# Nanobody design against a probable archaeal thymidylate kinase

The target was a probable thymidylate kinase from Archaea.

Target sequence: MLLVIEGPDKAGKSTQARMLNDTLTRMGYRCAMMSFPDYSTPIGKEIEAFLRGERDYPLQVKHMLLSANRWEKKDEVERLLASNDVVILNRYYQSNIVYGIANGLDMQWLEMLDRCLPKEDLVIVLHVTAEIALERARLNAMHRDMFESVELLKRVSLLYLELAGRYGWVVVDGGRGVEEVHRDVLSITLKHIQDKA

Starting nanobody, numbered sequentially along the chain: QVQLVESGGGLVQAGGSLRLSCAASGFEDIKYFIHWYRQAPGKEREWVAAISDRNGSTHYADSVKGRFTISRDNAKNTVYLQMNSLKPEDTAVYYCNVRVILALLFKLDYWGQGTQVTVSS

All structures here, and every gain, loss or tie in binding, were computed rather than measured.

## Round 1: Phe33Leu and Ala103Lys

The binder's Phe33, in CDR1, lay against target Glu48, Leu51 and Arg52. Ala103, in CDR3, touched target Tyr99 and Leu152, and its backbone hydrogen-bonded to target Asp9. The predicted call on replacing both was sharply reduced binding, and the starting design remained the incumbent.

No reliable pose emerged. Leucine may have covered too little of the aromatic ring's patch, or lysine may have been too long and charged for alanine's niche.

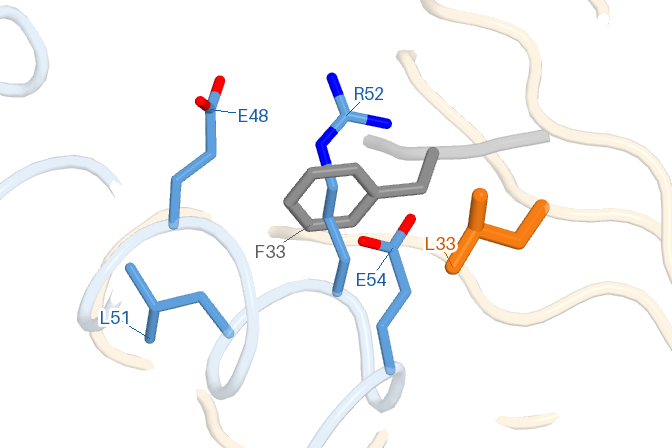
Phe33Leu beside target Glu48, Leu51, Arg52 and Glu54, with the old side chain in gray, the new one in orange and target residues in blue. Here and below, any dashes link polar atoms that lie close in one sampled model; some don't hold up in repeat predictions, and the text doesn't count them.

## Round 2: Phe33Arg and Ser52Ala

The binder's Phe33 became arginine, and Ser52 in CDR2, which only grazed target Glu48 and Arg52, became alanine. Our model suggested that the pair severely hindered recognition of the target, and it was dropped.

The complex could not be modelled with confidence. Arginine might have paired with target Glu48, but it also brought positive charge toward target Arg52 and removed a flat hydrophobic face. The lost serine hydroxyl could have contributed too.

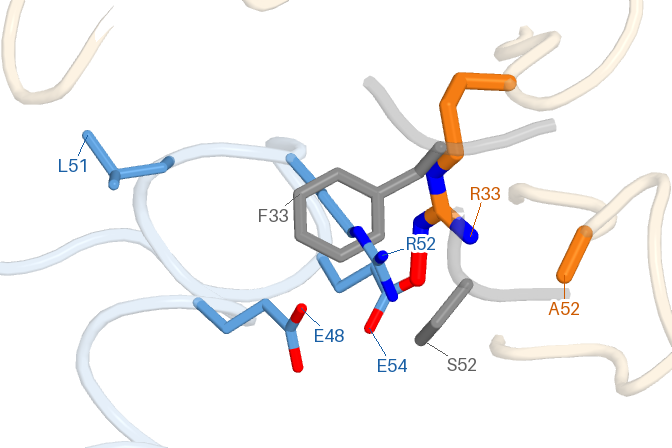
Phe33Arg and Ser52Ala near target Glu48, Leu51, Arg52 and Glu54.

## Round 3: Asp29Arg and Leu108Phe

The backbone of Asp29 in CDR1 hydrogen-bonded to target Lys10, while Leu108 in CDR3 rested on target Asp145 and Met146. Under these changes, predicted affinity fell steeply, and the incumbent stayed.

There was no dependable pose to inspect. Reversing the charge beside target Lys10 could have caused repulsion, and a rigid ring could have crowded the leucine site, but neither change was tested alone.

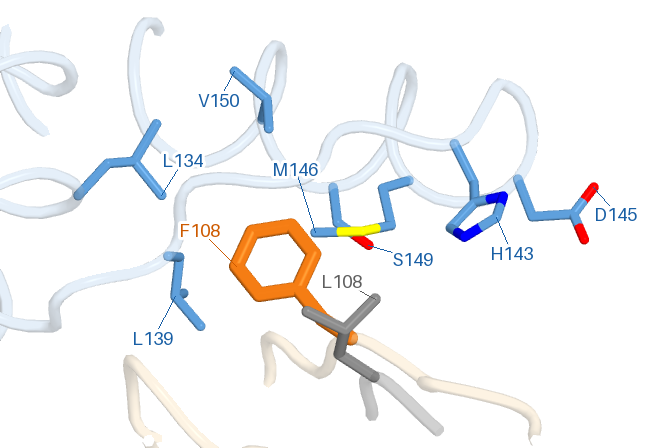
Leu108Phe among target residues including Leu139, His143, Asp145, Met146 and Ser149.

## Round 4: Lys107Ala

Lys107 in CDR3 hydrogen-bonded to the backbone of target Phe50 and leaned on target Leu51. Trimming it to alanine had a favorable predicted effect on binding, and this variant became the incumbent.

Ala107 made no lasting contact with the target. The binder's Arg99 moved its hydrogen bond from the backbone of target Arg52 to that of Leu51. Perhaps the lysine's contacts had not repaid the cost of confining a long, charged side chain, and removing it let the loop settle.

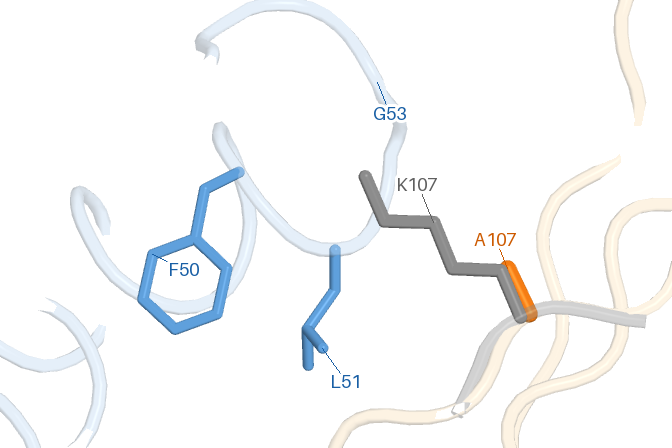
Lys107Ala next to target Phe50, Leu51 and Gly53.

## Round 5: Lys31Met and Ala103Val

Lys31 in CDR1 lay along target Tyr39 and Glu48, forming a salt bridge with the latter. Ala103 sat by target Asp9, Tyr99 and Leu152. This time the predicted call was reduced binding, so neither change was kept.

Met31 touched target Tyr39 and Leu51 but could not form the salt bridge. Val103 held only Tyr99, losing the backbone bond to Asp9. The binder's Leu104 also left target Arg91 and Ser95, and Asp29 lost a salt bridge to target Lys10. Valine's branch may have displaced the loop, adding to the cost of the missing charge.

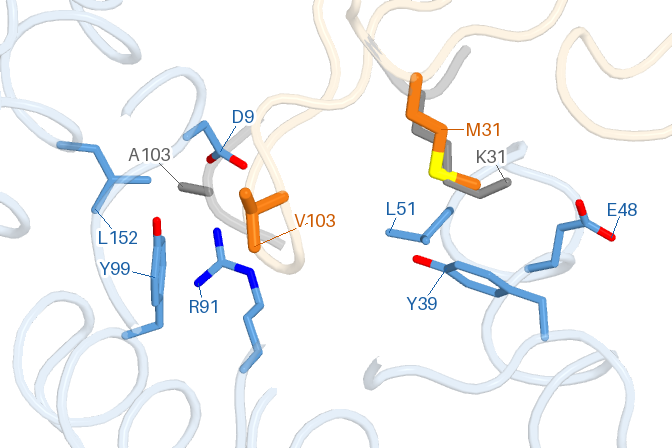
Ala103Val and Lys31Met with target residues including Asp9, Tyr39, Glu48, Tyr99 and Leu152.

## Round 6: Leu104Phe

Leu104 in CDR3 nestled among target Pro37, Arg91, Ser95 and Tyr99. Our model suggested that phenylalanine here greatly impaired recognition, and the incumbent was retained.

The variant yielded no trustworthy pose. Since this was the only change and both residues are hydrophobic, the likely problem was size and shape: the pocket appeared to have room for leucine but not for a broad ring.

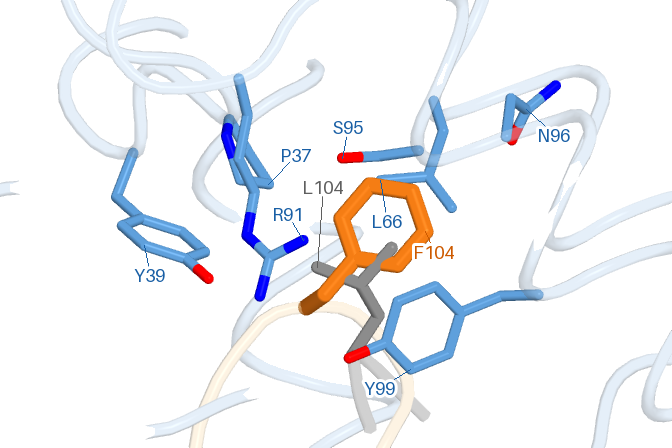
Leu104Phe surrounded by target residues including Pro37, Leu66, Arg91, Ser95 and Tyr99.

## Round 7: Leu105Ile and Leu108Ile

In CDR3, Leu105 reached target Phe50, Lys62, His63 and Leu66, and Leu108 met target Asp145 and Met146. With isoleucine at both positions, computed affinity held about steady, and the incumbent stayed.

Ile105 touched only target Phe50 and Leu51, and Ile108 only Met146. The binder's Leu102 gained contact with target Asp9, while Asp29 lost its salt bridge to target Lys10. Keeping hydrophobic side chains of the same size may have been enough despite their shorter reach.

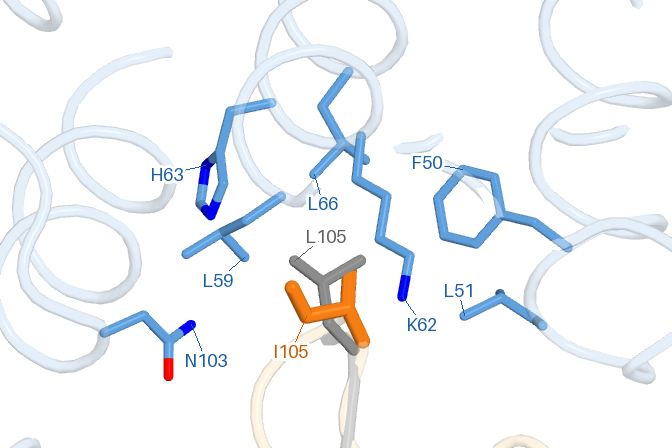
Leu105Ile with target residues including Phe50, Leu51, Lys62, His63 and Leu66.

## Round 8: Tyr32His and Arg54Glu

Neither Tyr32 in CDR1 nor Arg54 in CDR2 had any persistent contact with the target. The modelled effect of the pair on binding was favorable, and both changes entered the incumbent.

The new residues also stayed clear of the target. Elsewhere, the binder's Gln1 and Tyr110 settled against target Asn140, and the backbone of Val2 hydrogen-bonded to it, while Asp29 lost its salt bridge to target Lys10. An indirect shift in loop shape or docking angle was plausible, but the contacts did not explain how either change helped.

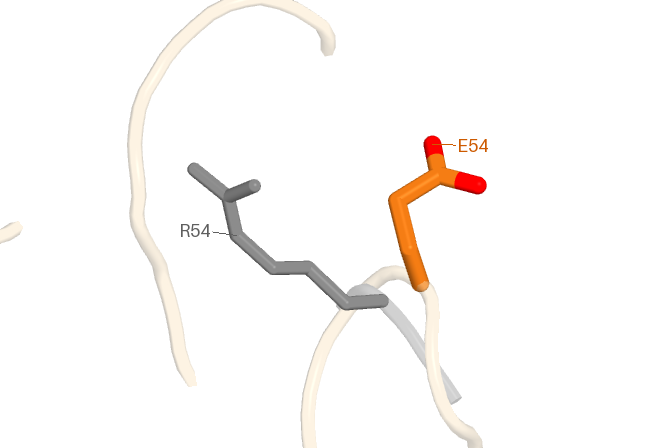
Arg54Glu, with no target residue near enough to be drawn.

## Round 9: Asn55Thr and Leu102Ile

Asn55 in CDR2 just brushed target Glu48, and Leu102 in CDR3 rested on target Leu139. The predicted call was enhanced binding, and the variant took over as the incumbent.

Thr55 lay against target Tyr39 and hydrogen-bonded to Glu48, a dual role suited to its methyl and hydroxyl groups. Ile102 switched to target Ser149 and Leu153. The binder's Ser52 also gained a hydrogen bond to target Glu48, and Phe106 reached target Asp145. Better fit at either site could have accounted for the gain.

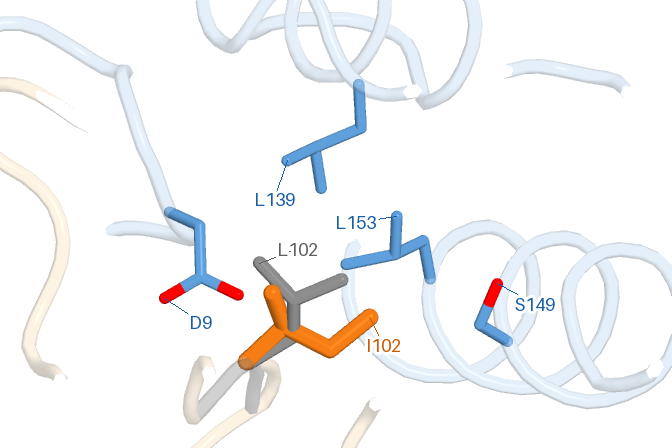
Leu102Ile near target Asp9, Leu139, Ser149 and Leu153.

## Round 10: Ile30Leu and Leu108Pro

Ile30 in CDR1 sat on target Ala137 and Leu139, and Leu108 now spanned target His143, Asp145 and Ser149. Our model suggested that these changes badly hindered recognition, and they were discarded.

Leu30 kept the old contacts and added target Lys10, whereas Pro108 scarcely reached Ser149. Farther away, the binder's Thr55 lost target Tyr39 and Glu48, and Glu54 came near the like charge of Glu48. Proline, which restricts the backbone and lacks leucine's reach, was the likelier culprit, though it was not tested alone.

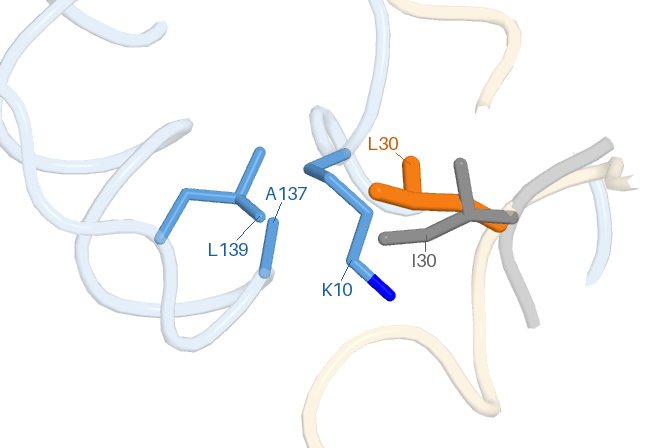
Ile30Leu beside target Lys10, Ala137 and Leu139.

## Round 11: Phe33Leu

The binder's Phe33 still covered target Glu48, Leu51 and Arg52. Under this single change, expected affinity dropped sharply, so phenylalanine stayed.

As in round 1, no convincing pose was found, and here the loss belonged to position 33 alone. Hydrophobicity by itself was evidently insufficient. The ring probably supplied a broad surface for target Leu51 and the long side chains flanking it.

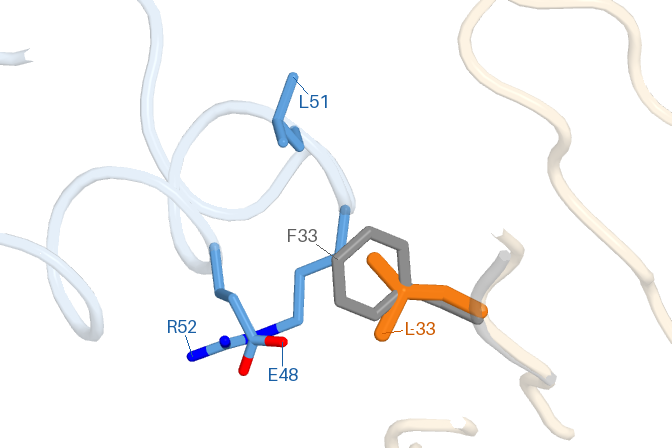
Phe33Leu laid onto the earlier design's pose, with target Glu48, Leu51 and Arg52.

## Round 12: Ile30Asp and Leu105Ile

The binder's Ile30 touched target Ala137 and Leu139, and Leu105 filled the site formed by target Phe50, Lys62, His63 and Leu66. The computed effect on binding was unfavorable, leaving the incumbent in place.

Asp30 traded its hydrophobic contacts for a salt bridge with target Lys10, and Ile105 retained only Phe50. The binder's Gln1 and Arg99 lost hydrogen bonds to the backbones of target Arg138 and Arg52, respectively. Because Leu105Ile had been tolerated in round 7, suspicion fell more on Asp30, although the background differed.

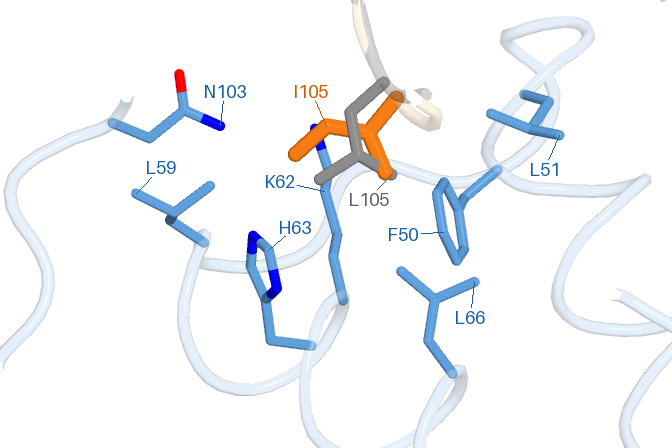
Leu105Ile at the site containing target Phe50, Leu51, Lys62, His63 and Leu66.

## Round 13: Asp29Asn and Phe33Ser

The binder's Asp29 by now only skimmed target Lys10, while Phe33 remained on target Glu48, Leu51 and Arg52. The predicted call was greatly reduced binding, and the pair was set aside.

No pose could be assigned with confidence. Small, polar serine would leave the ring's patch uncovered, which fit every earlier replacement of Phe33. Any effect of neutralizing Asp29 could not be separated out.

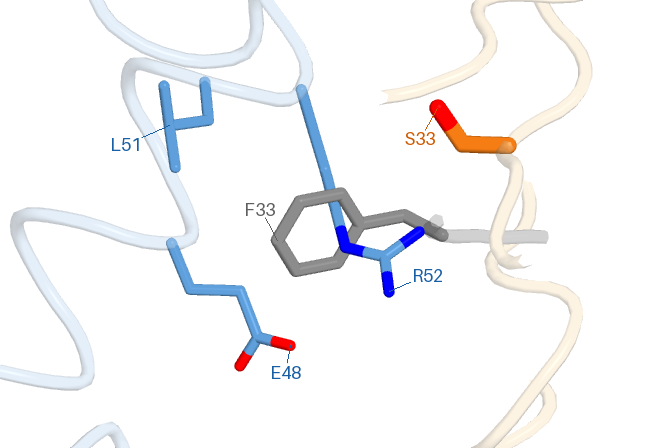
Phe33Ser facing target Glu48, Leu51 and Arg52.

## Round 14: Phe106Asn

Phe106 in CDR3 lay across target Asp145, Glu148, Ser149 and Leu152. Our model suggested that asparagine left recognition essentially unaffected, and the incumbent was kept.

Asn106 touched only target Leu152. The binder's Leu108 picked up target Met146, while Arg99 lost its bond to the backbone of target Arg52. This largely polar surface may have offered the ring little benefit despite their extensive contact.

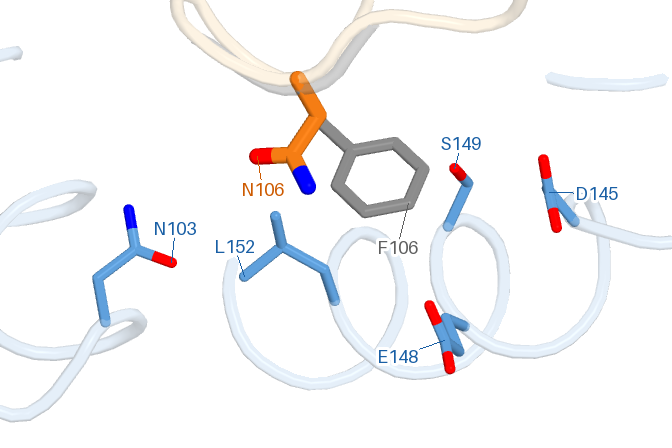
Phe106Asn with target Asn103, Asp145, Glu148, Ser149 and Leu152.

## Round 15: Lys31Ile and Ile102Leu

The binder's Lys31 held target Tyr39 and its salt bridge to Glu48, and Ile102 contacted target Ser149 and Leu153. Under the two changes, modelled affinity went far down, and neither was carried forward.

Ile31 made only glancing contact with target Tyr39, and Leu102 returned to target Leu139. The binder's Thr55 lost target Tyr39, and Gln1 lost its backbone bond to target Arg138. As in round 5, removing the salt bridge probably hurt, though reversing part of round 9 may also have mattered.

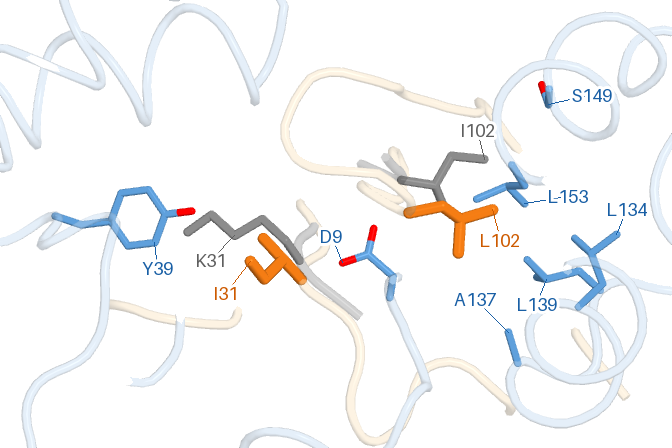
Ile102Leu and Lys31Ile with target residues including Tyr39, Leu139, Ser149 and Leu153.

## Round 16: Phe106Asn and Leu108Ile

The binder's Phe106 covered target Asp145, Glu148, Ser149 and Leu152, next to Leu108 on target His143, Asp145 and Ser149. The predicted effect on binding was roughly null, and the incumbent stood.

Asn106 hydrogen-bonded to target Ser149, and Ile108 rested on target Asp145 and Met146. The binder's Asp29 regained a backbone bond to target Lys10, and Ile102 added target Leu139. Consistent with rounds 7 and 14, this surface seemed to accept several arrangements.

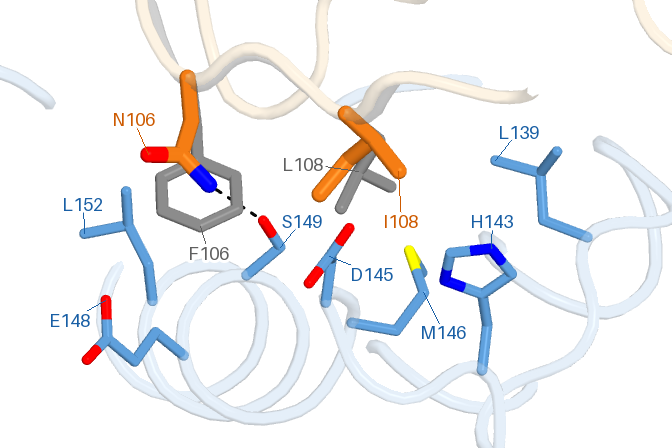
Leu108Ile and Phe106Asn with target residues including His143, Asp145, Met146, Glu148 and Ser149.

## The final design

The best design came from round 9 and carried Tyr32His, Arg54Glu, Asn55Thr, Leu102Ile and Lys107Ala. It was predicted to bind far better than the starting nanobody, with a confidently modelled interface.

Final sequence: QVQLVESGGGLVQAGGSLRLSCAASGFEDIKHFIHWYRQAPGKEREWVAAISDETGSTHYADSVKGRFTISRDNAKNTVYLQMNSLKPEDTAVYYCNVRVIIALLFALDYWGQGTQVTVSS

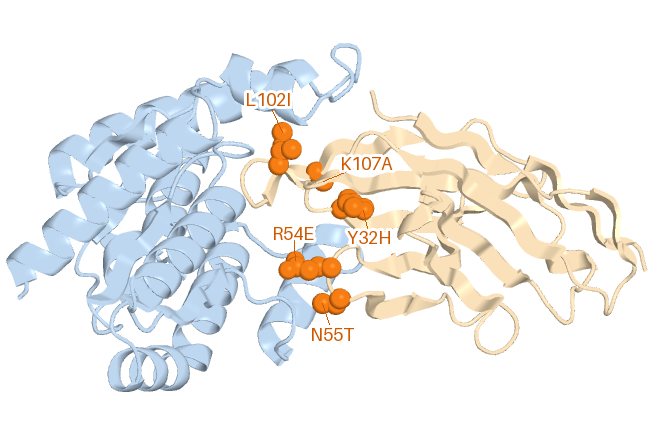
The whole final complex, with the target in pale blue, the binder in pale orange and side chains that differ from the start as orange spheres.

## What the target wanted from a binder

The predictions most clearly favored keeping two binder residues: aromatic Phe33 over target Glu48, Leu51 and Arg52, and Leu104, with no added bulk, by target Pro37 and Tyr99.

Paired changes gave softer evidence for the rest. Around target Tyr39 and Glu48, the predictions favored a positive charge at binder position 31 and threonine at 55. They also favored isoleucine at 30 against target Ala137 and Leu139, isoleucine at 102 against target Ser149 and Leu153, and small alanine at 103. Binder positions 105 and 108 accepted leucine or isoleucine, and 106 accepted phenylalanine or asparagine. Alanine was preferred to lysine at 107, and His32 with Glu54 helped without touching the target.

On these predictions, the changes to avoid were removing the ring at binder position 33 and adding one at 104. Less certainly, so were hydrophobic replacements for Lys31, larger residues at 103, arginine at 29, aspartate at 30, and proline or phenylalanine at 108.